# Binding a strand edge on a Vibrio C13 family peptidase

How do you hold a protein by the edge of a strand? Its backbone needs hydrogen bond partners, its greasy side chains need cover, and nearby charges are already comfortable in water. That was the problem facing a 68-residue minibinder against a C13 family peptidase from Vibrio. Every structure and binding outcome here was computed rather than measured.

The target: MKIESLEINKVRVVESLRDNDVKTGEEIETHIRQISNVTDSTYLVKKTKNEFLGALDTIYHDAEPSDGIMLFLEVHGSKFGIEVNSEQIQWSELNQYLLKINEKIGLGLVIVFSCCFGAYYYKQTTLKVASPYFVMFGVDEKVYPDDLLFVNKSIV

The starting binder: HRDDFPPEGMDYSLFEDYRLEYDDAGRIARVIVRLPRGGIVEVRATPDNQSFVDRFAARLRARLGPRN

Predicted starting complex, target first:
């Protein structure tokens, strides 16, 4: 979604799925390369909670003011947070990482929660504090990988 | 245009419903849109993007009819 001066110039796909899961992050990153002009696109596979959060820190450190970043989180989800390698990351904990990125780039962060219940994240945020994103996408129910791929491809 | 997430380039036929939330000053604070298959989009207003958010809401209202 374009602000008058905002263009997406970076795509980041961070995937933390089980070995036997459909790798939705690889599929969406391949799709983005086929249909977009964004040349700064990175696909990251992370196996542990610390590695996943480390990827968000790397995105933060590499981000530049006025970047527009589209961030796909290809993970499992619940109503209370995301799951990486059977470990929970509560929405409030995740928020700390996303907020830093969004503030650094001047509120140009677009988050795609590719997981069940990802829309529960916006329900955690309030209008009285700094927003951790400009736009978020998510689903508010349990979904299957094929449905996530359909929705994700529809929004890019 | 194509690499951005632009409202003008978006397929609004996928938008099934929307809701507007307002701040204490009566400005649109966020826009919540429902997509097929349980999809939700939430757009946050900031001082720098208020005119965009107002235009996005106007397009939703024109396409889907008035809501709250």
């Amino acid at each position: 979604m374009k602000i008058e001066s905002l263009e997406i110039n970076k795509v980041r796909v961070v995937e933390s799925l089980r070995d036997n899961d459909v790798k939705t992050g690889e599929e969406i990153e391949t799709h983005i390369r086929q249909i977009s002009n964004v040349t700064d696109s990175t696909y990251l596979v992370k196996k542990t909670k610390n590695e996943f959060l480390g990827a968000l820190d790397t995105i933060y450190h590499d981000a530049e003011p006025s970047d527009g970043i589209m961030l796909f989180l290809e993970v499992h989800g619940s109503k209370f947070g995301i799951e990486v390698n059977s470990e929970q990351i509560q929405w409030s904990e995740l928020n700390q990482y996303l907020l830093k990125i969004n503030e650094k780039i001047g509120l140009g962060l677009v988050i795609v929660f590719s997981c069940c219940f990802g829309a529960y994240y916006y329900k955690q945020t309030t209008l009285k504090v700094a927003s951790p994103y400009f736009v978020m996408f998510g689903v508010d129910e349990k979904v299957y990988p094929d449905d996530l791929l359909f929705v994700n491809k529809s929004i890019v | 245009h194509r690499d951005d997430f632009p409202p003008e380039g978006m397929d609004y036929s996928l938008f099934e419903d929307y809701r507007l939330e307002y701040d204490d000053a009566g400005r649109i604070a966020r826009v919540i849109v429902r997509l097929p298959r349980g999809g939700i989009v939430e757009v946050r207003a900031t001082p720098d993007n208020q005119s965009f958010v107002d235009r996005f809401a106007a397009r939703l209202r024109a396409r889907l009819g008035p809501r709250n």

I'll compare each mutant with the parent sequence, meaning the best design up to that point. Residues are the binder's unless I label them as target residues.

## The N-terminal loop and the strand's flanks

Let's begin with D3I+G38M, both in loops. D3 lay against target V38, and G38 made a backbone hydrogen bond with target D140. When these edits were made, predicted binding went up sharply, and this became the parent sequence. I3 bonded to the backbone of target I8 and nestled among target I8, S36 and V38, while M38 reached target E141 and V143. Removing a charge from greasy surroundings probably helped.

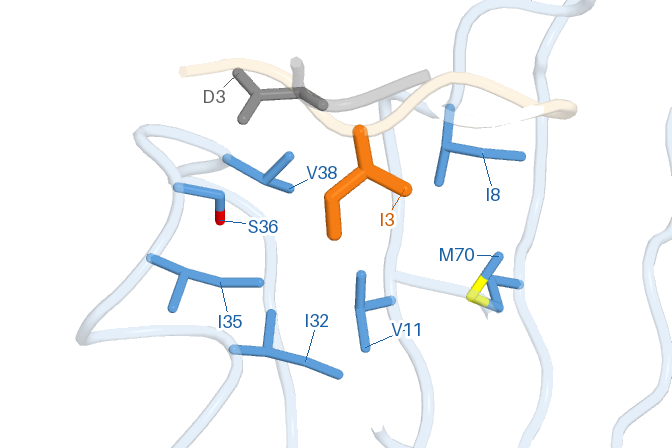
D3I near target I8, S36 and V38, with the old side chain gray, the new one orange and target residues blue. Only one of the repeated predictions is pictured each time, with dashes for its possible hydrogen bonds; some don't hold up in repeat predictions, and the text doesn't count them.

Next came F5S+L35K+F52G. F5 covered target V135 and F137, strand residue L35 grazed target F137 and V151, and helix residue F52 met target E4 and F134. Predicted binding was greatly diminished. The binder could not be placed reliably, perhaps because so much nonpolar surface vanished at once.

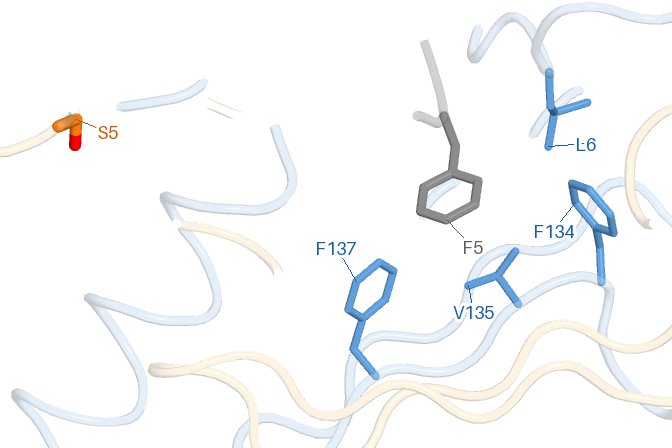
F5S laid onto the earlier pose, near target V135 and F137.

In P36Q+F52P, the strand proline had rested on target F150, and F52 on target E4 and F134. This mutant was predicted to bind much like the parent sequence, which stayed. Q36 found no lasting partner, and P52 met target E4 and S5. New contacts near the binder's N-terminus may have compensated.

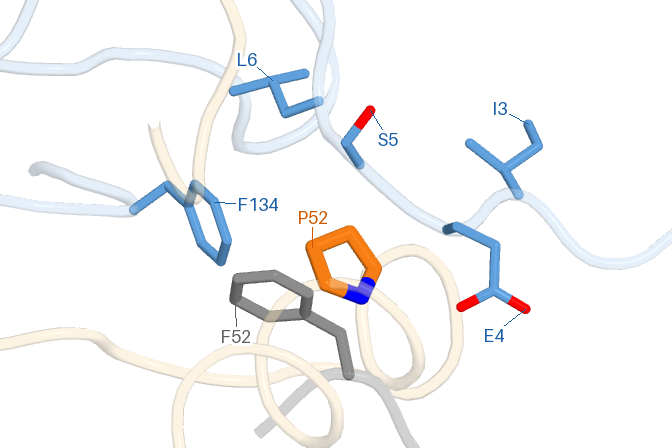
F52P near target E4, S5 and F134.

E21W+R37D changed a strand residue grazing target L127 and a loop arginine that touched target F150 and formed a salt bridge with target D147. The modelled hold loosened greatly. W21 had no steady contact, and D37 only skimmed the surface, plausibly repelled by target D147.

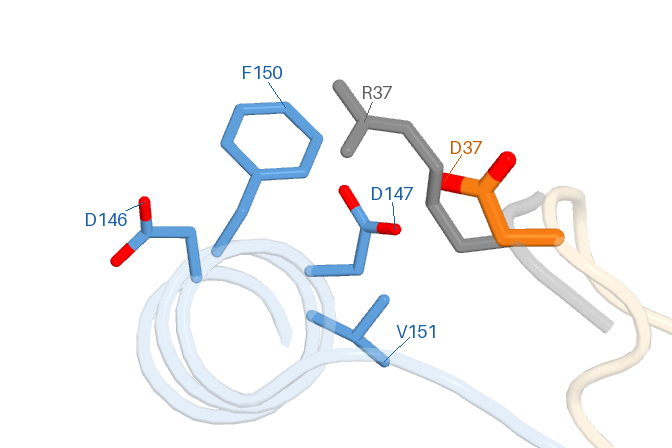
R37D near target D146, D147 and F150.

Now consider R19A+R44E, in the strands. R19 hydrogen-bonded to target Y122, and R44 to target T125, T126 and F134. Scoring suggested poorer binding. Those bonds disappeared, leaving E44 against target S131 and Y133, so the arginines' reach and hydrogen bond donors were probably missed.

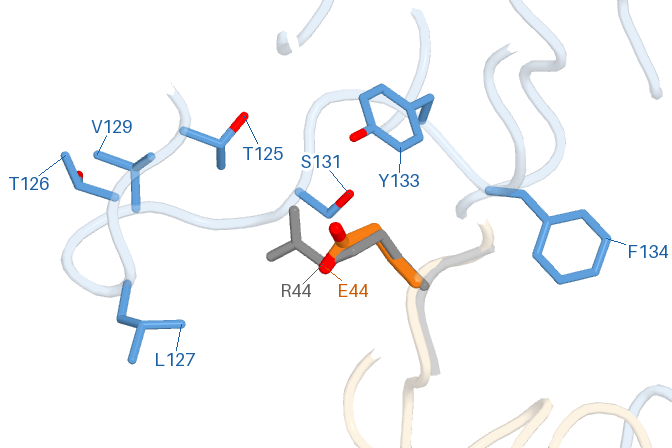
R44E near target T125, T126, S131 and Y133.

A29Q+F52N altered a strand contact with target L127 and the helix contact with target E4 and F134. Binding-wise, the prediction was impaired. Q29 kept its partner, but N52 lost target F134. Proline had lost it too without a net penalty, so that cannot be the whole explanation.

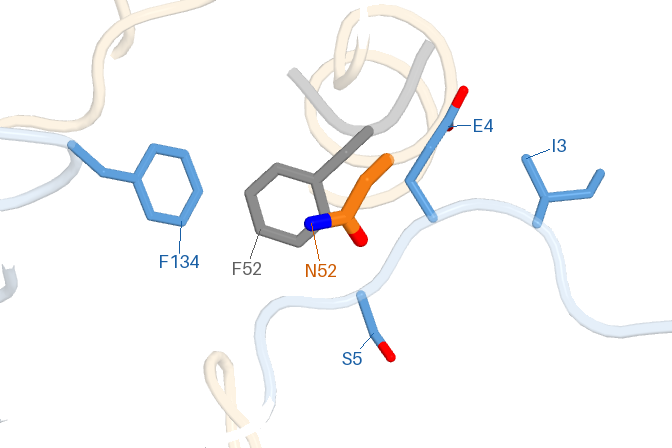
F52N near target E4 and F134.

## The pairing strand and the loop before it

Take R2E+L14F+E42R. In the loops, R2 paired with target E7 and L14 brushed target S154. Strand residue E42 lay on target Y122 and Y133, its backbone bonded to target M136. With these edits, predicted binding fell steeply. No dependable complex emerged, though the charge reversals were plausible culprits.

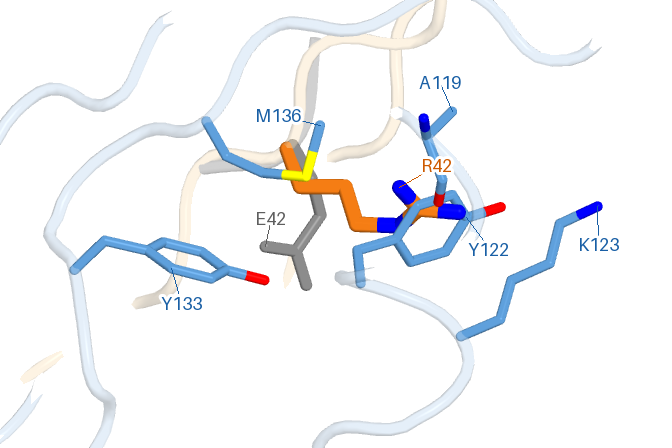
E42R laid onto the earlier pose, near target Y122, K123 and Y133.

R37L+R55K replaced the arginines bridging to target D147 and, from the helix, target E4. Computed binding was diminished. K55 kept its bridge, while L37 lay against target D147, F150 and V151 without pairing charges, which may have been the cost in this background.

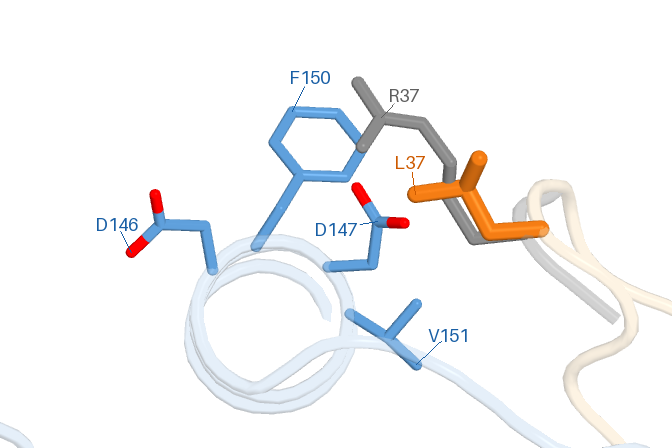
R37L near target D147, F150 and V151.

I3V+R37G+R55G changed those same arginines, plus the isoleucine against target I8, S36 and V38. This mutant was expected to bind far more loosely. V3 retained only target I8, and both salt bridges went. The losses probably added up.

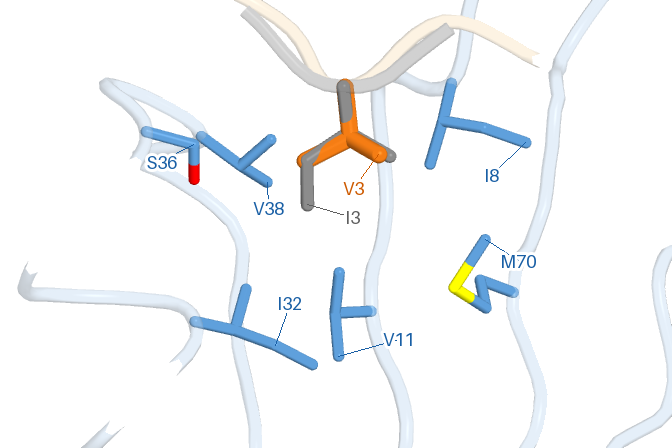
I3V near target I8, S36 and V38.

R37F+E42V replaced the partner of target D147 and the glutamate hydrogen-bonded to target Y133. The predicted hold tightened, and both edits entered the parent sequence. F37 covered target D147, F150 and V151. V42 kept its backbone bond and fitted against target Y122, Y133 and M136. Valine likely suited both the strand and this aromatic patch, though neither edit was tested alone.

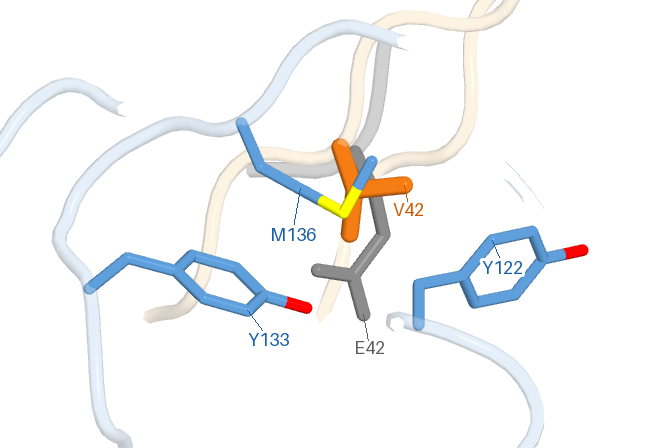
E42V near target Y122, Y133 and M136.

Then came D4R+F37R+G39L. Loop residue D4 bonded to target S5 near the like charge of target E7, F37 lay on target F150 and its neighbors, and strand residue G39 skimmed target F137 through V139. Scoring suggested better binding, and all three were carried forward. R4 met target S5 and E7, R37 regained its salt bridge, and L39 settled on target F137, G138 and V151. Better charge matching and fuller packing could both have contributed.

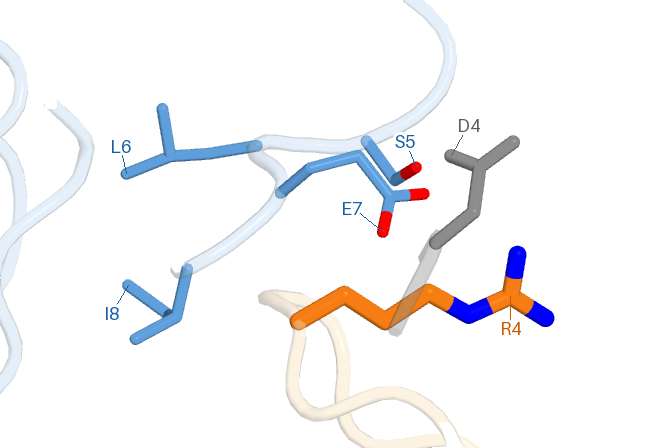
D4R near target S5 and E7, with the old binder laid onto the new pose.

M38G+D48E changed loop residues that rested on target E141 and V143 and brushed target I3, respectively. Binding-wise, the prediction was about unchanged, so the parent sequence stayed. E48 remained peripheral, and G38 kept the backbone bond to target D140, apparently the more important interaction there.

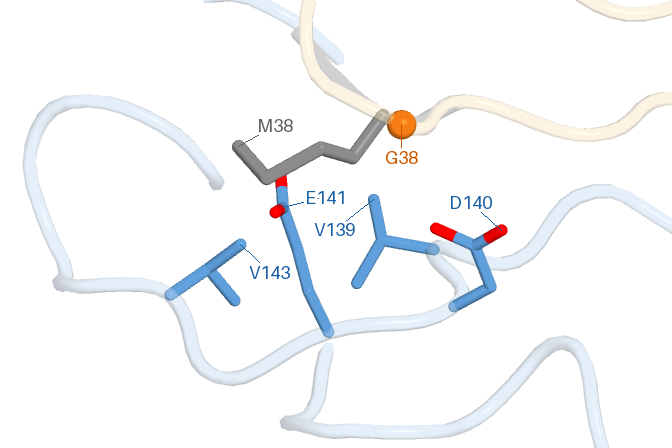
M38G near target D140, E141 and V143.

Before R2P+R37N+M38S, R2 only grazed target E7, R37 bridged to target D147, and M38 touched target E141 and V143. When the edits were made, predicted binding roughly stayed put, and none was kept. P2 and N37 made only glancing contact. New hydrogen bonds, from S38 to target E141 and H1 to target I35, may have offset the lost bridge.

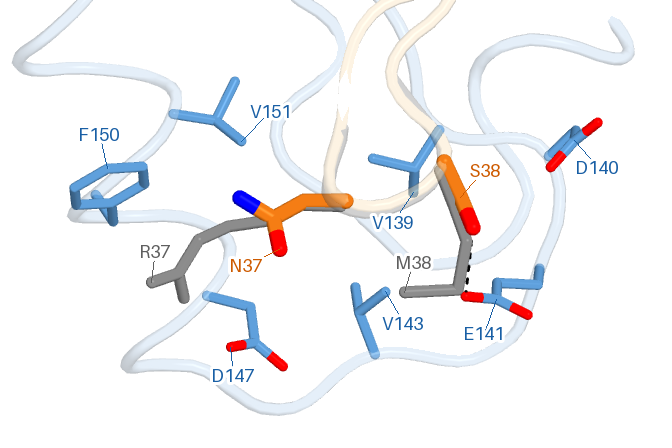
R37N+M38S near target E141, D147 and F150.

Here is L39Q+V42L, on the pairing strand. L39 had covered target F137, G138 and V151, and V42 target Y122, Y133 and M136. Modelled binding was diminished. Q39 made just a backbone bond to target G138, L42 hardly reached the surface, and M38 lost its bond to target D140. Added polarity at 39 or bulk at 42 may have shifted the strand.

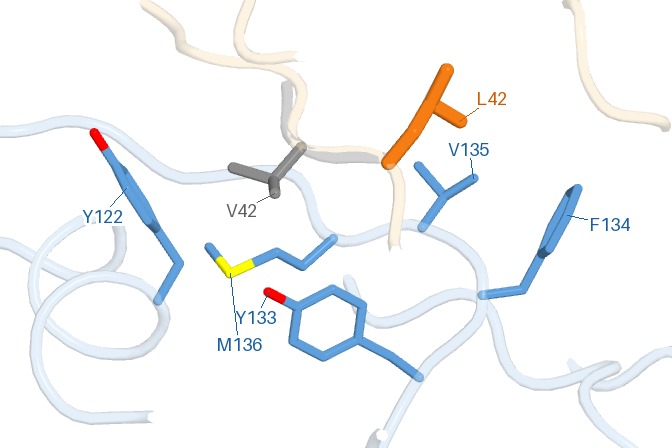
V42L near target Y122, Y133 and M136.

## The outer loops and the helix

As for R2P+M38G, the old residues brushed target E7 and lay on target E141 and V143, respectively. The mutant was predicted to bind about like the parent sequence and was set aside. P2 stayed marginal and G38 kept its backbone bond, suggesting that both old side chains were dispensable.

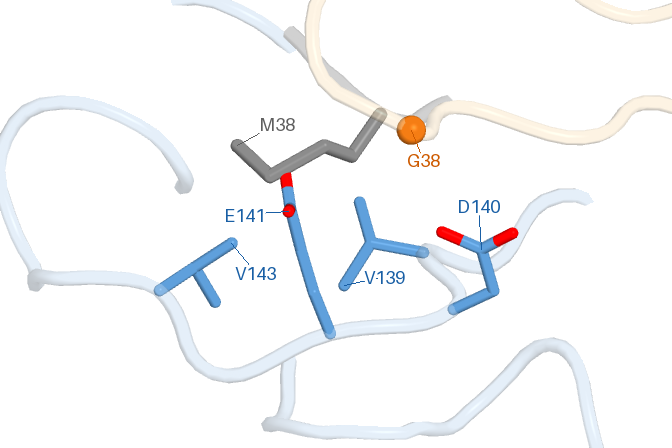
M38G beside target V139, D140, E141 and V143.

R37G+R55A replaced the salt bridge partners of target D147 and E4. The computed hold was essentially unchanged, and the parent sequence stood. Both bridges went, but A55, F52 and R59 now leaned on target I3. That packing, or the remodelled strand, may explain the contrast with earlier mutants lacking these arginines.

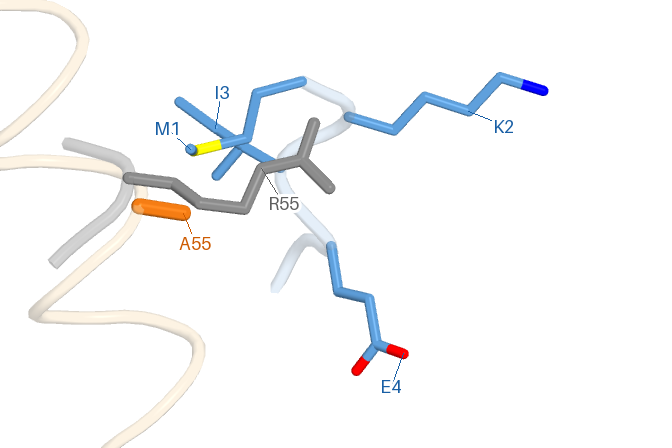
R55A near target I3 and E4.

M38G+R55A swapped the methionine on target E141 and V143 and the arginine paired with target E4. Scoring suggested similar binding, and neither edit was retained. G38 kept its backbone bond, A55 had no stable partner, and P6 and R59 met target I3. The helix salt bridge again appeared optional.

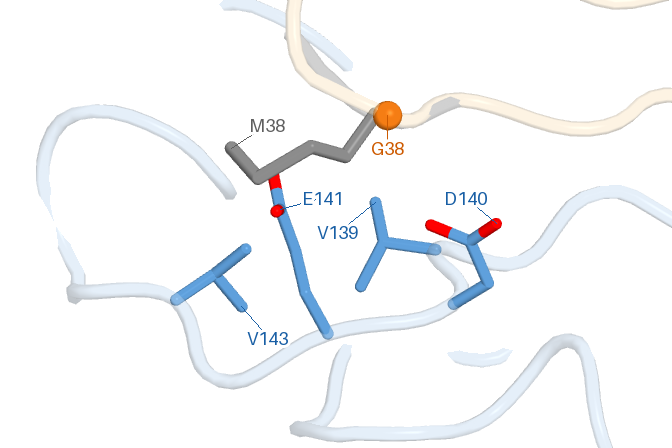
M38G alongside target D140, E141 and V143.

Consider I3Q+M38Y. I3 sat among target I8, I32, S36, V38, M70 and V156, and M38 on target E141 and V143. Binding-wise, this mutant was predicted to be impaired. Q3 touched only target I8 and lost its backbone bond, while Y38 kept target D140 and E141. Since position 38 had tolerated other changes, a polar amide at the greasy pocket was the likelier cause.

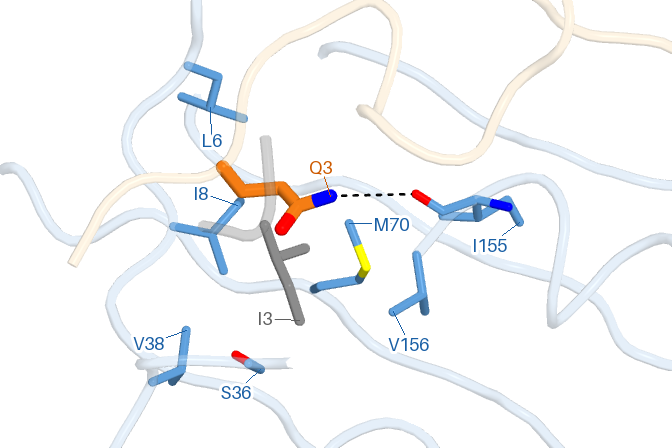
I3Q near target I8, V38, M70 and V156.

## What this target wants

The best design overall was the D4R+F37R+G39L mutant, predicted to bind far better than the start. With arginine back at 37, its net edits were D3I+D4R+M38G's reverse (G38M)+G39L+E42V.

Its sequence: HRIRFPPEGMDYSLFEDYRLEYDDAGRIARVIVRLPRMLIVVVRATPDNQSFVDRFAARLRARLGPRN

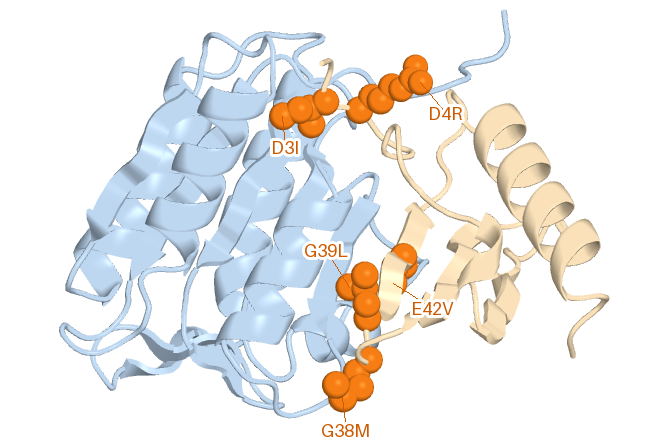
The whole final complex, with the target pale blue, the binder pale orange and side chains differing from the start as orange spheres.

So what should you take away? The predictions favored backbone pairing in two places: binder residues 38, 40, 42 and 44 along target D140, G138, M136 and F134, and binder residues 3 and 5 against target I8 and L6. Around that framework, they favored nonpolar side chains that fitted: isoleucine at 3, phenylalanine at 5, leucine at 39 and valine at 42. Arginine suited position 44, with its hydrogen bonds, and positions 4 and 37, near target acids. Once the strand was well packed, positions 2, 37, 38 and 55 were forgiving.

The predictions disfavored polar replacements at 3, 5 and 39, acids at 37 and 44, and leucine or arginine at 42. Every mutant combined edits, so treat these single-position preferences as inferences.